A minibinder for a Streptomyces phosphopantetheine-binding protein

The binder covers a patch of a Streptomyces phosphopantetheine-binding protein formed by a helix and its neighbouring loops, where exposed hydrophobic side chains lie among several arginines. All structures and outcomes described here come from computation, and none has been measured in the laboratory.

Target sequence: MDDEPFFRLIIDMLDELQEAPNTVAALSDPVTGPDINLFDAGLLRSLTVVRLLRALEDHFDVRVPVEQYGMEAFFTLRSIREMMMPLLGAGKQADVK

Starting design, a three-helix minibinder of 63 residues: SSPLARAAERILEELQAQKRAGIPPPPERRDEVFVLVAEYFREEGDSDEEARELAAEVLDRLI

Folding the sequences together gives this model.
């Protein structure tokens, strides 16, 4: 999966977790958004990580081994991508010829 | 932002630090965290059943 569609998906998941609309708009900037710290921005907390995990696992039909990564894996869109890529990319047959 | 959310987050962070140090929490401590985290999720608008499921996941996956 390309980074832009993947980041958009995560942004939409984060948006659904927020109480107020439009709190995730800064994440859409392709230059700065992927490196915004989601905990510093108030978009994730230690407790709400479980909601994002559930959304990721339901969407991708995988089990995320969060114990192997720690909370640092959830600090940015980019770190979430790095955590998820091994779970998703191992069987990309169309790209591996 | 609520006092409940702060308490739940602080206790979660303490338990994660204890786990890294090899100190498993006693069973009654886990029960207290479960109740606190389930209450947090109910305050956030989840049903009682969903809040309990989320709290169990927090304990199983993050602690």
């Amino acid at each position: 999966m390309d980074d832009e569609p993947f980041f958009r998906l995560i942004i939409d998941m984060l948006d659904e977790l927020q109480e107020a609309p439009n709190t995730v708009a800064a994440l859409s900037d392709p230059v700065t958004g992927p490196d915004i710290n989601l905990f510093d921005a108030g978009l994730l907390r230690s407790l709400t990580v479980v909601r994002l995990l559930r959304a990721l696992e339901d969407h991708f039909d995988v089990r995320v081994p969060v114990e192997q990564y720690g909370m640092e894996a959830f600090f940015t869109l980019r770190s979430i991508r790095e955590m998820m890529m091994p779970l998703l990319g191992a069987g990309k047959q169309a790209d591996v010829k | 932002s609520s006092p409940l959310a702060r308490a739940a987050e602080r206790i979660l962070e303490e338990l994660q630090a204890q786990k890294r140090a090899g100190i498993p929490p006693p069973p009654e401590r886990r029960d207290e965290v479960f109740v606190l985290v389930a209450e947090y999720f109910r305050e956030e608008g989840d049903s009682d059943e969903e809040a309990r499921e989320l709290a169990a996941e927090v304990l199983d996956r993050l602690i």

Each round alters the running best, initially the starting design. Round 1 substitutes V to M at position 58, in the binder's third helix, where valine rests against target V50. Predicted binding is essentially unchanged, and valine stays. Methionine reaches target L47 as well as V50, but the extra reach appears to add little here.

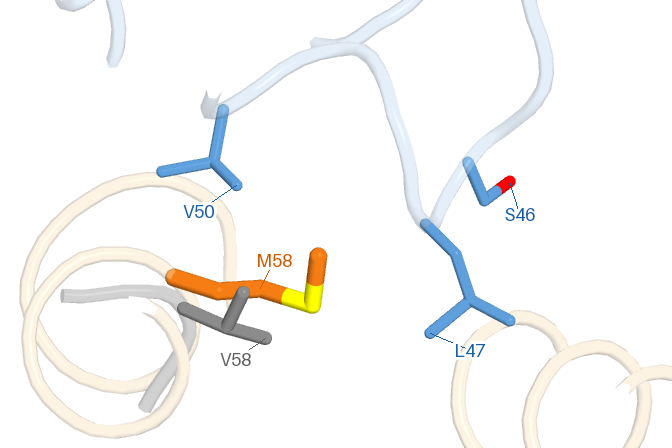
V to M at position 58 near target S46, L47 and V50, with the old side chain gray, the new one orange and target residues blue. Dashes in these pictures mark polar contacts in a single prediction; the text follows the consensus of the predictions, so the two can differ.

Round 2 tries E to W at position 9, in the first helix, where glutamate lies against target R45 and L47. Predicted affinity decreases, and the substitution is dropped. The variant cannot be placed reliably on the target, perhaps because tryptophan is too bulky for this spot.

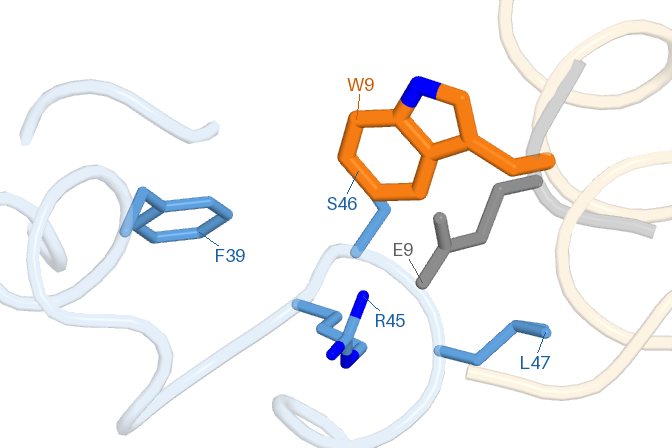
E to W at position 9, overlaid on the earlier pose, with target F39, R45, S46 and L47.

In round 3, the substitution is L to I at position 12, a first-helix residue touching target S46 and L47. The variant is expected to be a stronger binder and becomes the running best. Isoleucine contacts only target L47, so added contact does not explain the gain; its branching nearer the backbone may simply fit better.

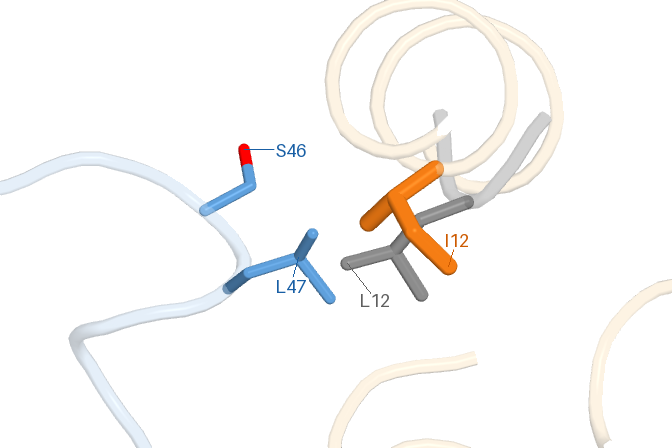
L to I at position 12, beside target S46 and L47.

Round 4 combines E to Y at position 9 with A to E at position 21, both in the first helix. Binder E9 touches target L47 and forms a salt bridge with R45, while the alanine has no lasting target contact. Predicted binding stays about level, so neither is kept. Tyrosine covers target R45, S46 and L47, and the new glutamate finds no partner. The ring's packing may make up for the lost salt bridge.

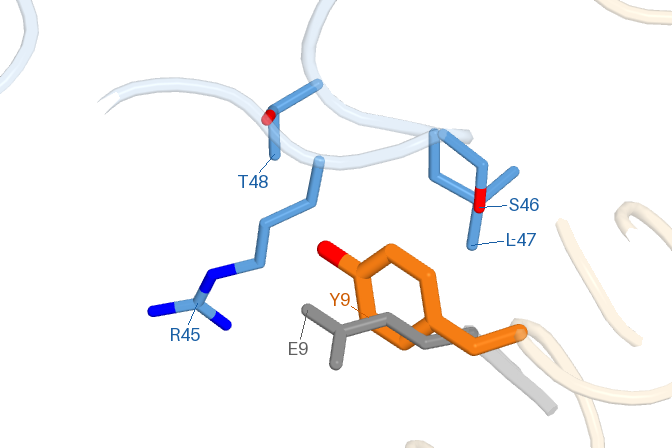
E to Y at position 9, with target R45, S46, L47 and T48.

Round 5 pairs E to F at position 13, which grazes target S46 from the first helix, with L to Y at position 54, which meets target V50 and R54 from the third. Predicted binding is reduced, and both are discarded. Phenylalanine makes no steady contact. Tyrosine adds target R51, but binder E50 loses its salt bridge to target R54. Either an exposed ring or a crowding one could be responsible.

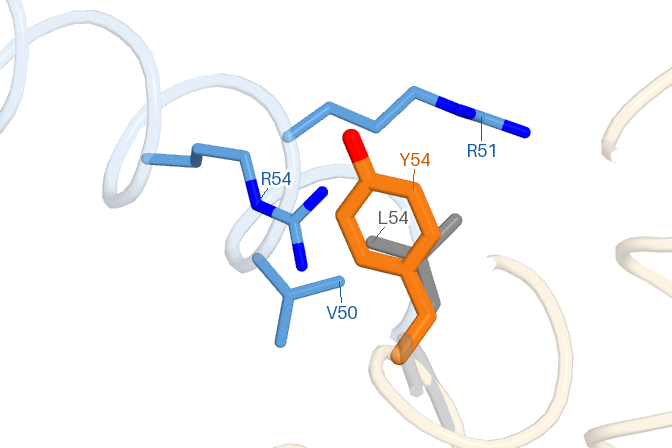
L to Y at position 54, among target V50, R51 and R54.

Round 6 makes two substitutions in the third helix: V to M at position 58 and L to F at position 62. Valine now touches target L47 and V50, and leucine touches target V66. Predicted affinity increases, and both are carried forward. Methionine sits on target V50, while phenylalanine settles among target V49, L53, V66, M71 and F74. The ring plausibly fills a hydrophobic pocket, though this round alone cannot divide the credit.

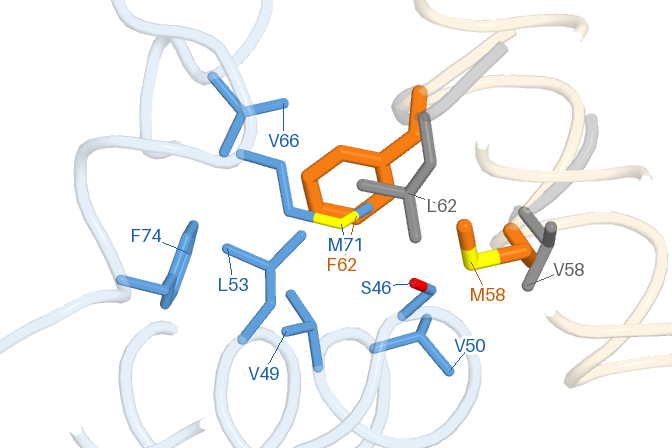
L to F at position 62 and V to M at position 58, with target V49, V50, L53, V66, M71 and F74.

Round 7 introduces I to W at position 12 and E to W at position 53, in the third helix. Isoleucine currently contacts target S46 and L47, and glutamate just brushes target R54. This design is expected to be a weaker binder and is set aside. Binder W12 keeps the same partners and W53 leans on target R54, but binder A8 and E57 lose their contacts with target L47 and V50, respectively. The large rings may disturb nearby packing.

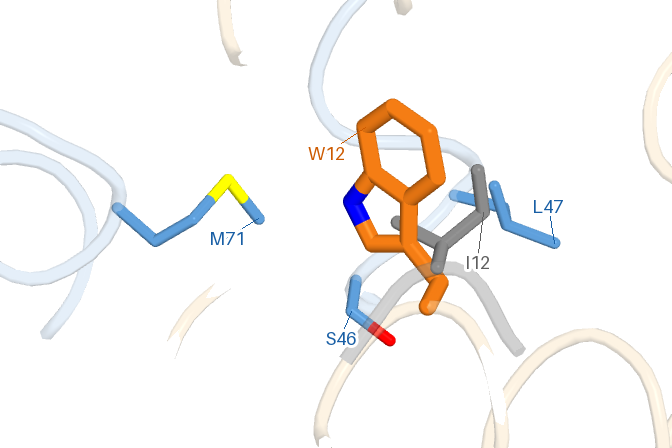
I to W at position 12, near target S46, L47 and M71.

Round 8 substitutes F to L at position 62, where the ring lies among target V49, L53, V66, M71 and F74. Predicted affinity decreases, so phenylalanine stays. Leucine touches target V49, V50 and V66 but falls short of L53, M71 and F74. Because binder M58 is still present, this isolates the phenylalanine and suggests that filling the pocket drives the gain in round 6.

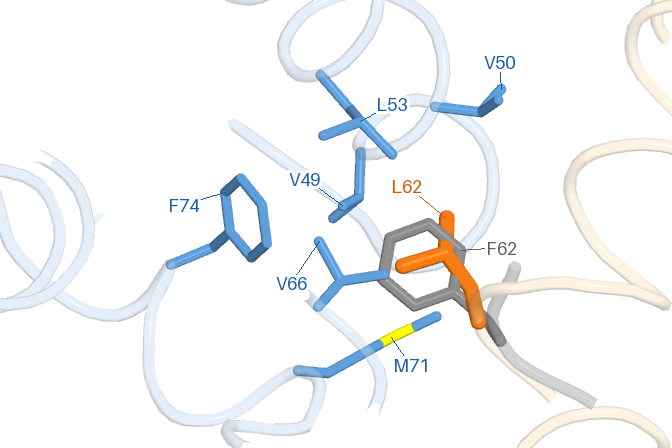
F to L at position 62, with target V49, V50, L53, V66, M71 and F74.

Round 9 brings F to E at position 41, in the second helix, and E to L at position 50, in the third. Phenylalanine lies across target V50 and R51, and glutamate pairs with target R54. Predicted binding is reduced, and the running best stands. Binder E41 forms a salt bridge with target R51, while the leucine hardly reaches target R54, which pairs with binder E53 instead. The new ion pairs probably do not repay the lost aromatic packing and original salt bridge.

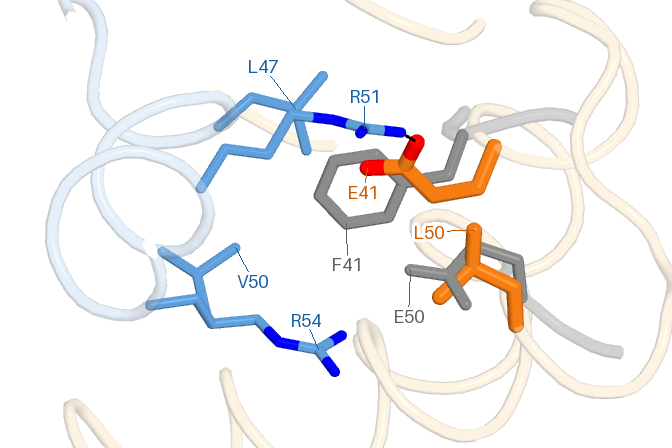
F to E at position 41 and E to L at position 50, with target L47, V50, R51 and R54.

Round 10 joins E to Y at position 9 with P to R at position 24, in a loop. Glutamate touches target L47 and pairs with R45; proline has no steady contact. Predicted binding is improved, and both enter the running best. Tyrosine again spans target R45, S46 and L47, and arginine finds no stable partner. Binder M58 gains target L47, and binder F62 gains target V50. Since the tyrosine-containing pair in round 4 is neutral, the benefit may depend on the surrounding sequence or on the arginine.

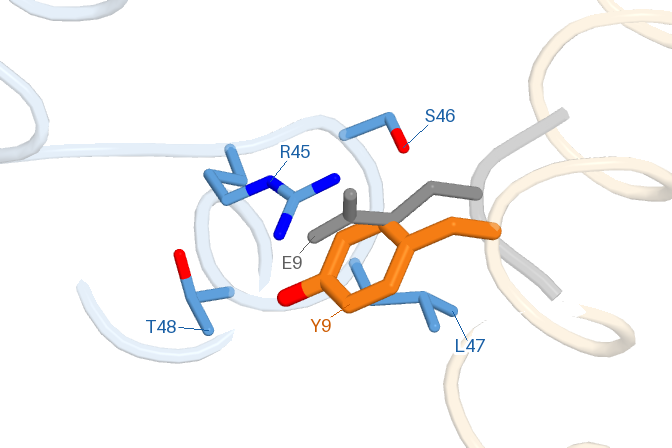
E to Y at position 9, alongside target R45, S46, L47 and T48.

In round 11, E to D at position 13 accompanies V to T at position 37, in the second helix. Glutamate now hydrogen-bonds to target S46, and valine rests on target L47. Predicted affinity barely moves, and neither is adopted. Aspartate preserves the hydrogen bond, while threonine only skims target L47. These modest changes in shape and polarity seem to be tolerated.

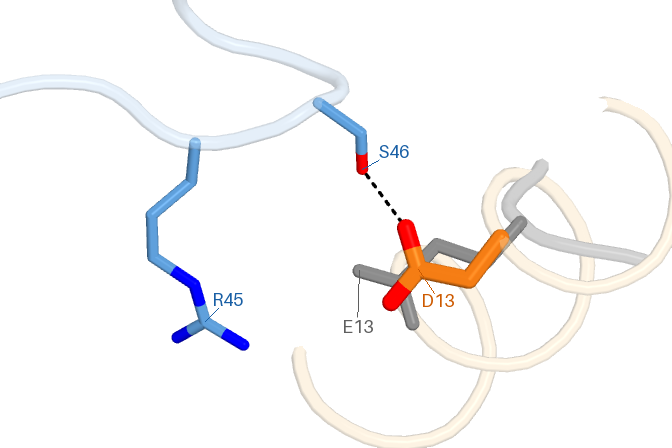
E to D at position 13, next to target R45 and S46.

Round 12 tests Q to I at position 16 with A to E at position 21. From the first helix, glutamine touches target M71, while alanine has no regular partner. Predicted affinity decreases sharply, and both are rejected. The binder adopts a different pose, in which neither new residue holds a target contact. Losing the glutamine is the likelier cause, as binder E21 brings no comparable drop in round 4.

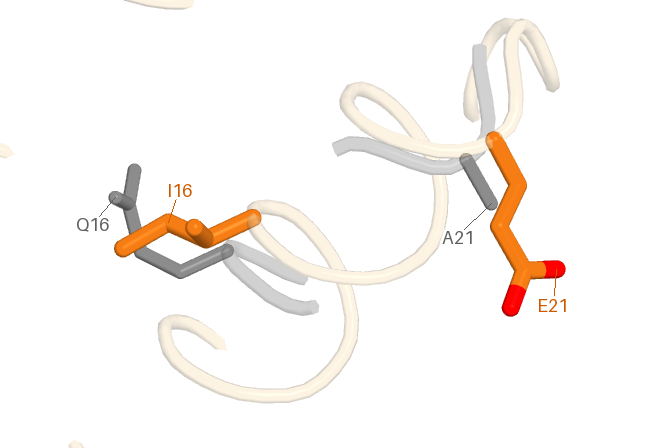
Q to I at position 16 and A to E at position 21, with the old binder overlaid on the new pose.

Round 13 couples Y to W at position 9 with D to Q at position 46, in the loop before the third helix. Tyrosine covers target R45, S46 and L47, and aspartate forms a salt bridge with target R51. The result is expected to be a much weaker binder and is not kept. No dependable pose emerges. This echoes the tryptophan in round 2, although removing the loop's negative charge may contribute too.

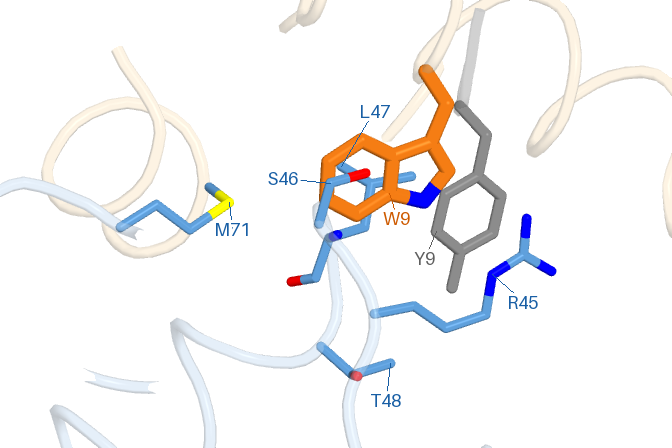
Y to W at position 9, overlaid on the earlier pose, with target R45, S46, L47, T48 and M71.

Round 14 applies Q to E at position 16 and D to G at position 46, whose old side chains meet target M71 and R51, respectively. Predicted binding is greatly reduced, and both are dropped. The binder's placement is again uncertain, so contacts offer no explanation. A charge beside methionine, a lost salt bridge and a more flexible loop are all possible causes.

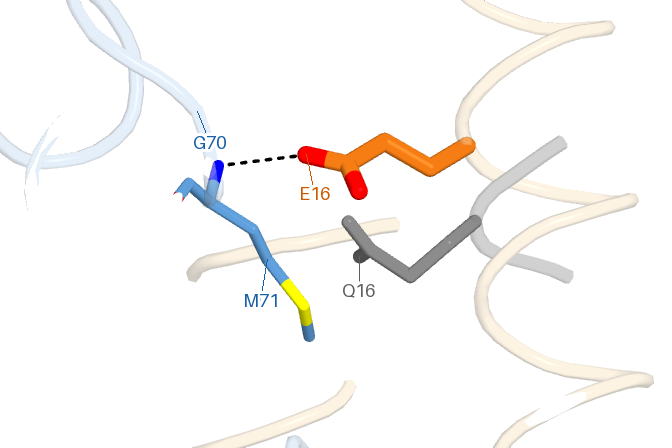
Q to E at position 16, with target G70 and M71.

Round 15 combines Y to E at position 9 with E to R at position 57, in the third helix. Tyrosine contacts target R45, S46 and L47, while binder E57 touches target V50 and pairs with R54. Predicted binding is about the same, and the running best is retained. Binder E9 hydrogen-bonds to the backbone of target S46 and L47. The arginine lies along target V50, L53 and R54 and pairs with the target's own E57. The new interactions may roughly balance those given up.

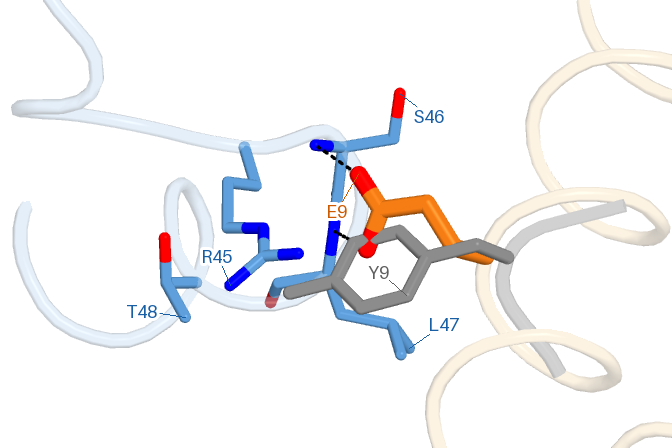
Y to E at position 9, near target R45, S46, L47 and T48.

Round 16 tries Y to E at position 9 with M to V at position 58. Tyrosine spans target R45, S46 and L47, and methionine touches target L47. Predicted affinity decreases, so neither is kept. Glutamate now engages only target R45, through packing and a salt bridge, while valine contacts target L47 and V50. Thinner coverage around target S46 and L47 may explain the loss, but the two substitutions are not separated.

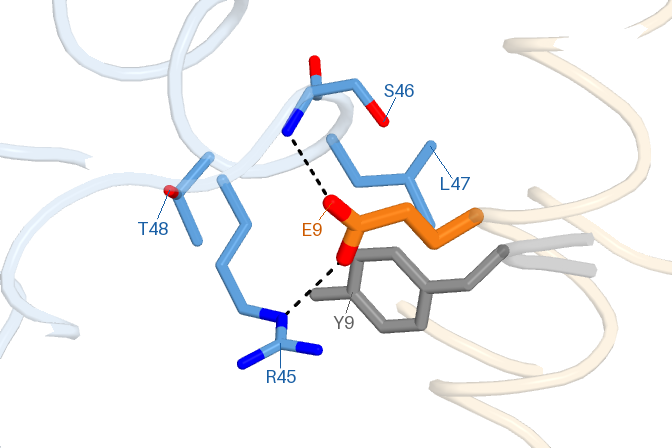
Y to E at position 9, beside target R45, S46, L47 and T48.

The best design overall comes from round 10 and differs from the start by carrying Y9, I12, R24, M58 and F62. It is expected to be a much stronger binder than the starting design, and its interface is predicted with confidence.

Final sequence: SSPLARAAYRIIEELQAQKRAGIRPPPERRDEVFVLVAEYFREEGDSDEEARELAAEMLDRFI

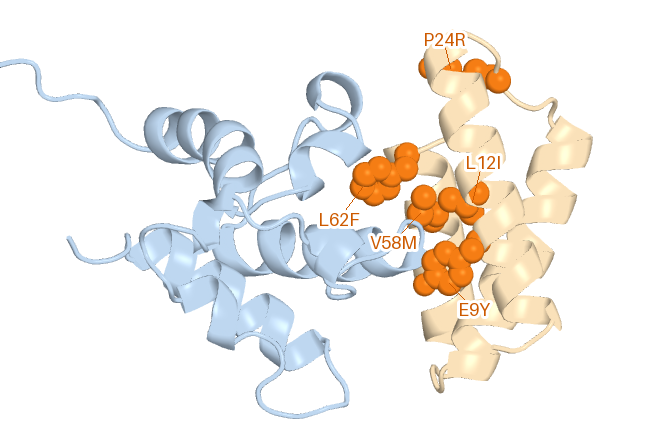
The final complex, with the target pale blue, the binder pale orange and side chains that differ from the start as orange spheres.

Against this target, the predictions favor closely fitted hydrophobic packing bordered by polar contacts. The clearest preferences are phenylalanine over leucine at binder position 62, in the pocket lined by target V49, L53, V66, M71 and F74, and isoleucine over leucine at position 12, against target L47. Binder Y9, V37, Y40, F41 and M58 also surround that target leucine. Position 9 accepts tyrosine or glutamate depending on context, and methionine at position 58 shows no advantage alone.

Around this core, the favored design keeps acidic side chains facing target arginines: binder D46 for target R51, and binder E53 and E57 for target R54. Binder R61 pairs with target E57, binder E13 hydrogen-bonds to target S46, and binder Q16 rests on target M71. The predictions argue against tryptophan at position 9. With less certainty, because these substitutions come in pairs, they also disfavor replacing binder Q16, F41 or D46, or adding large aromatic rings at positions 12, 13, 53 and 54.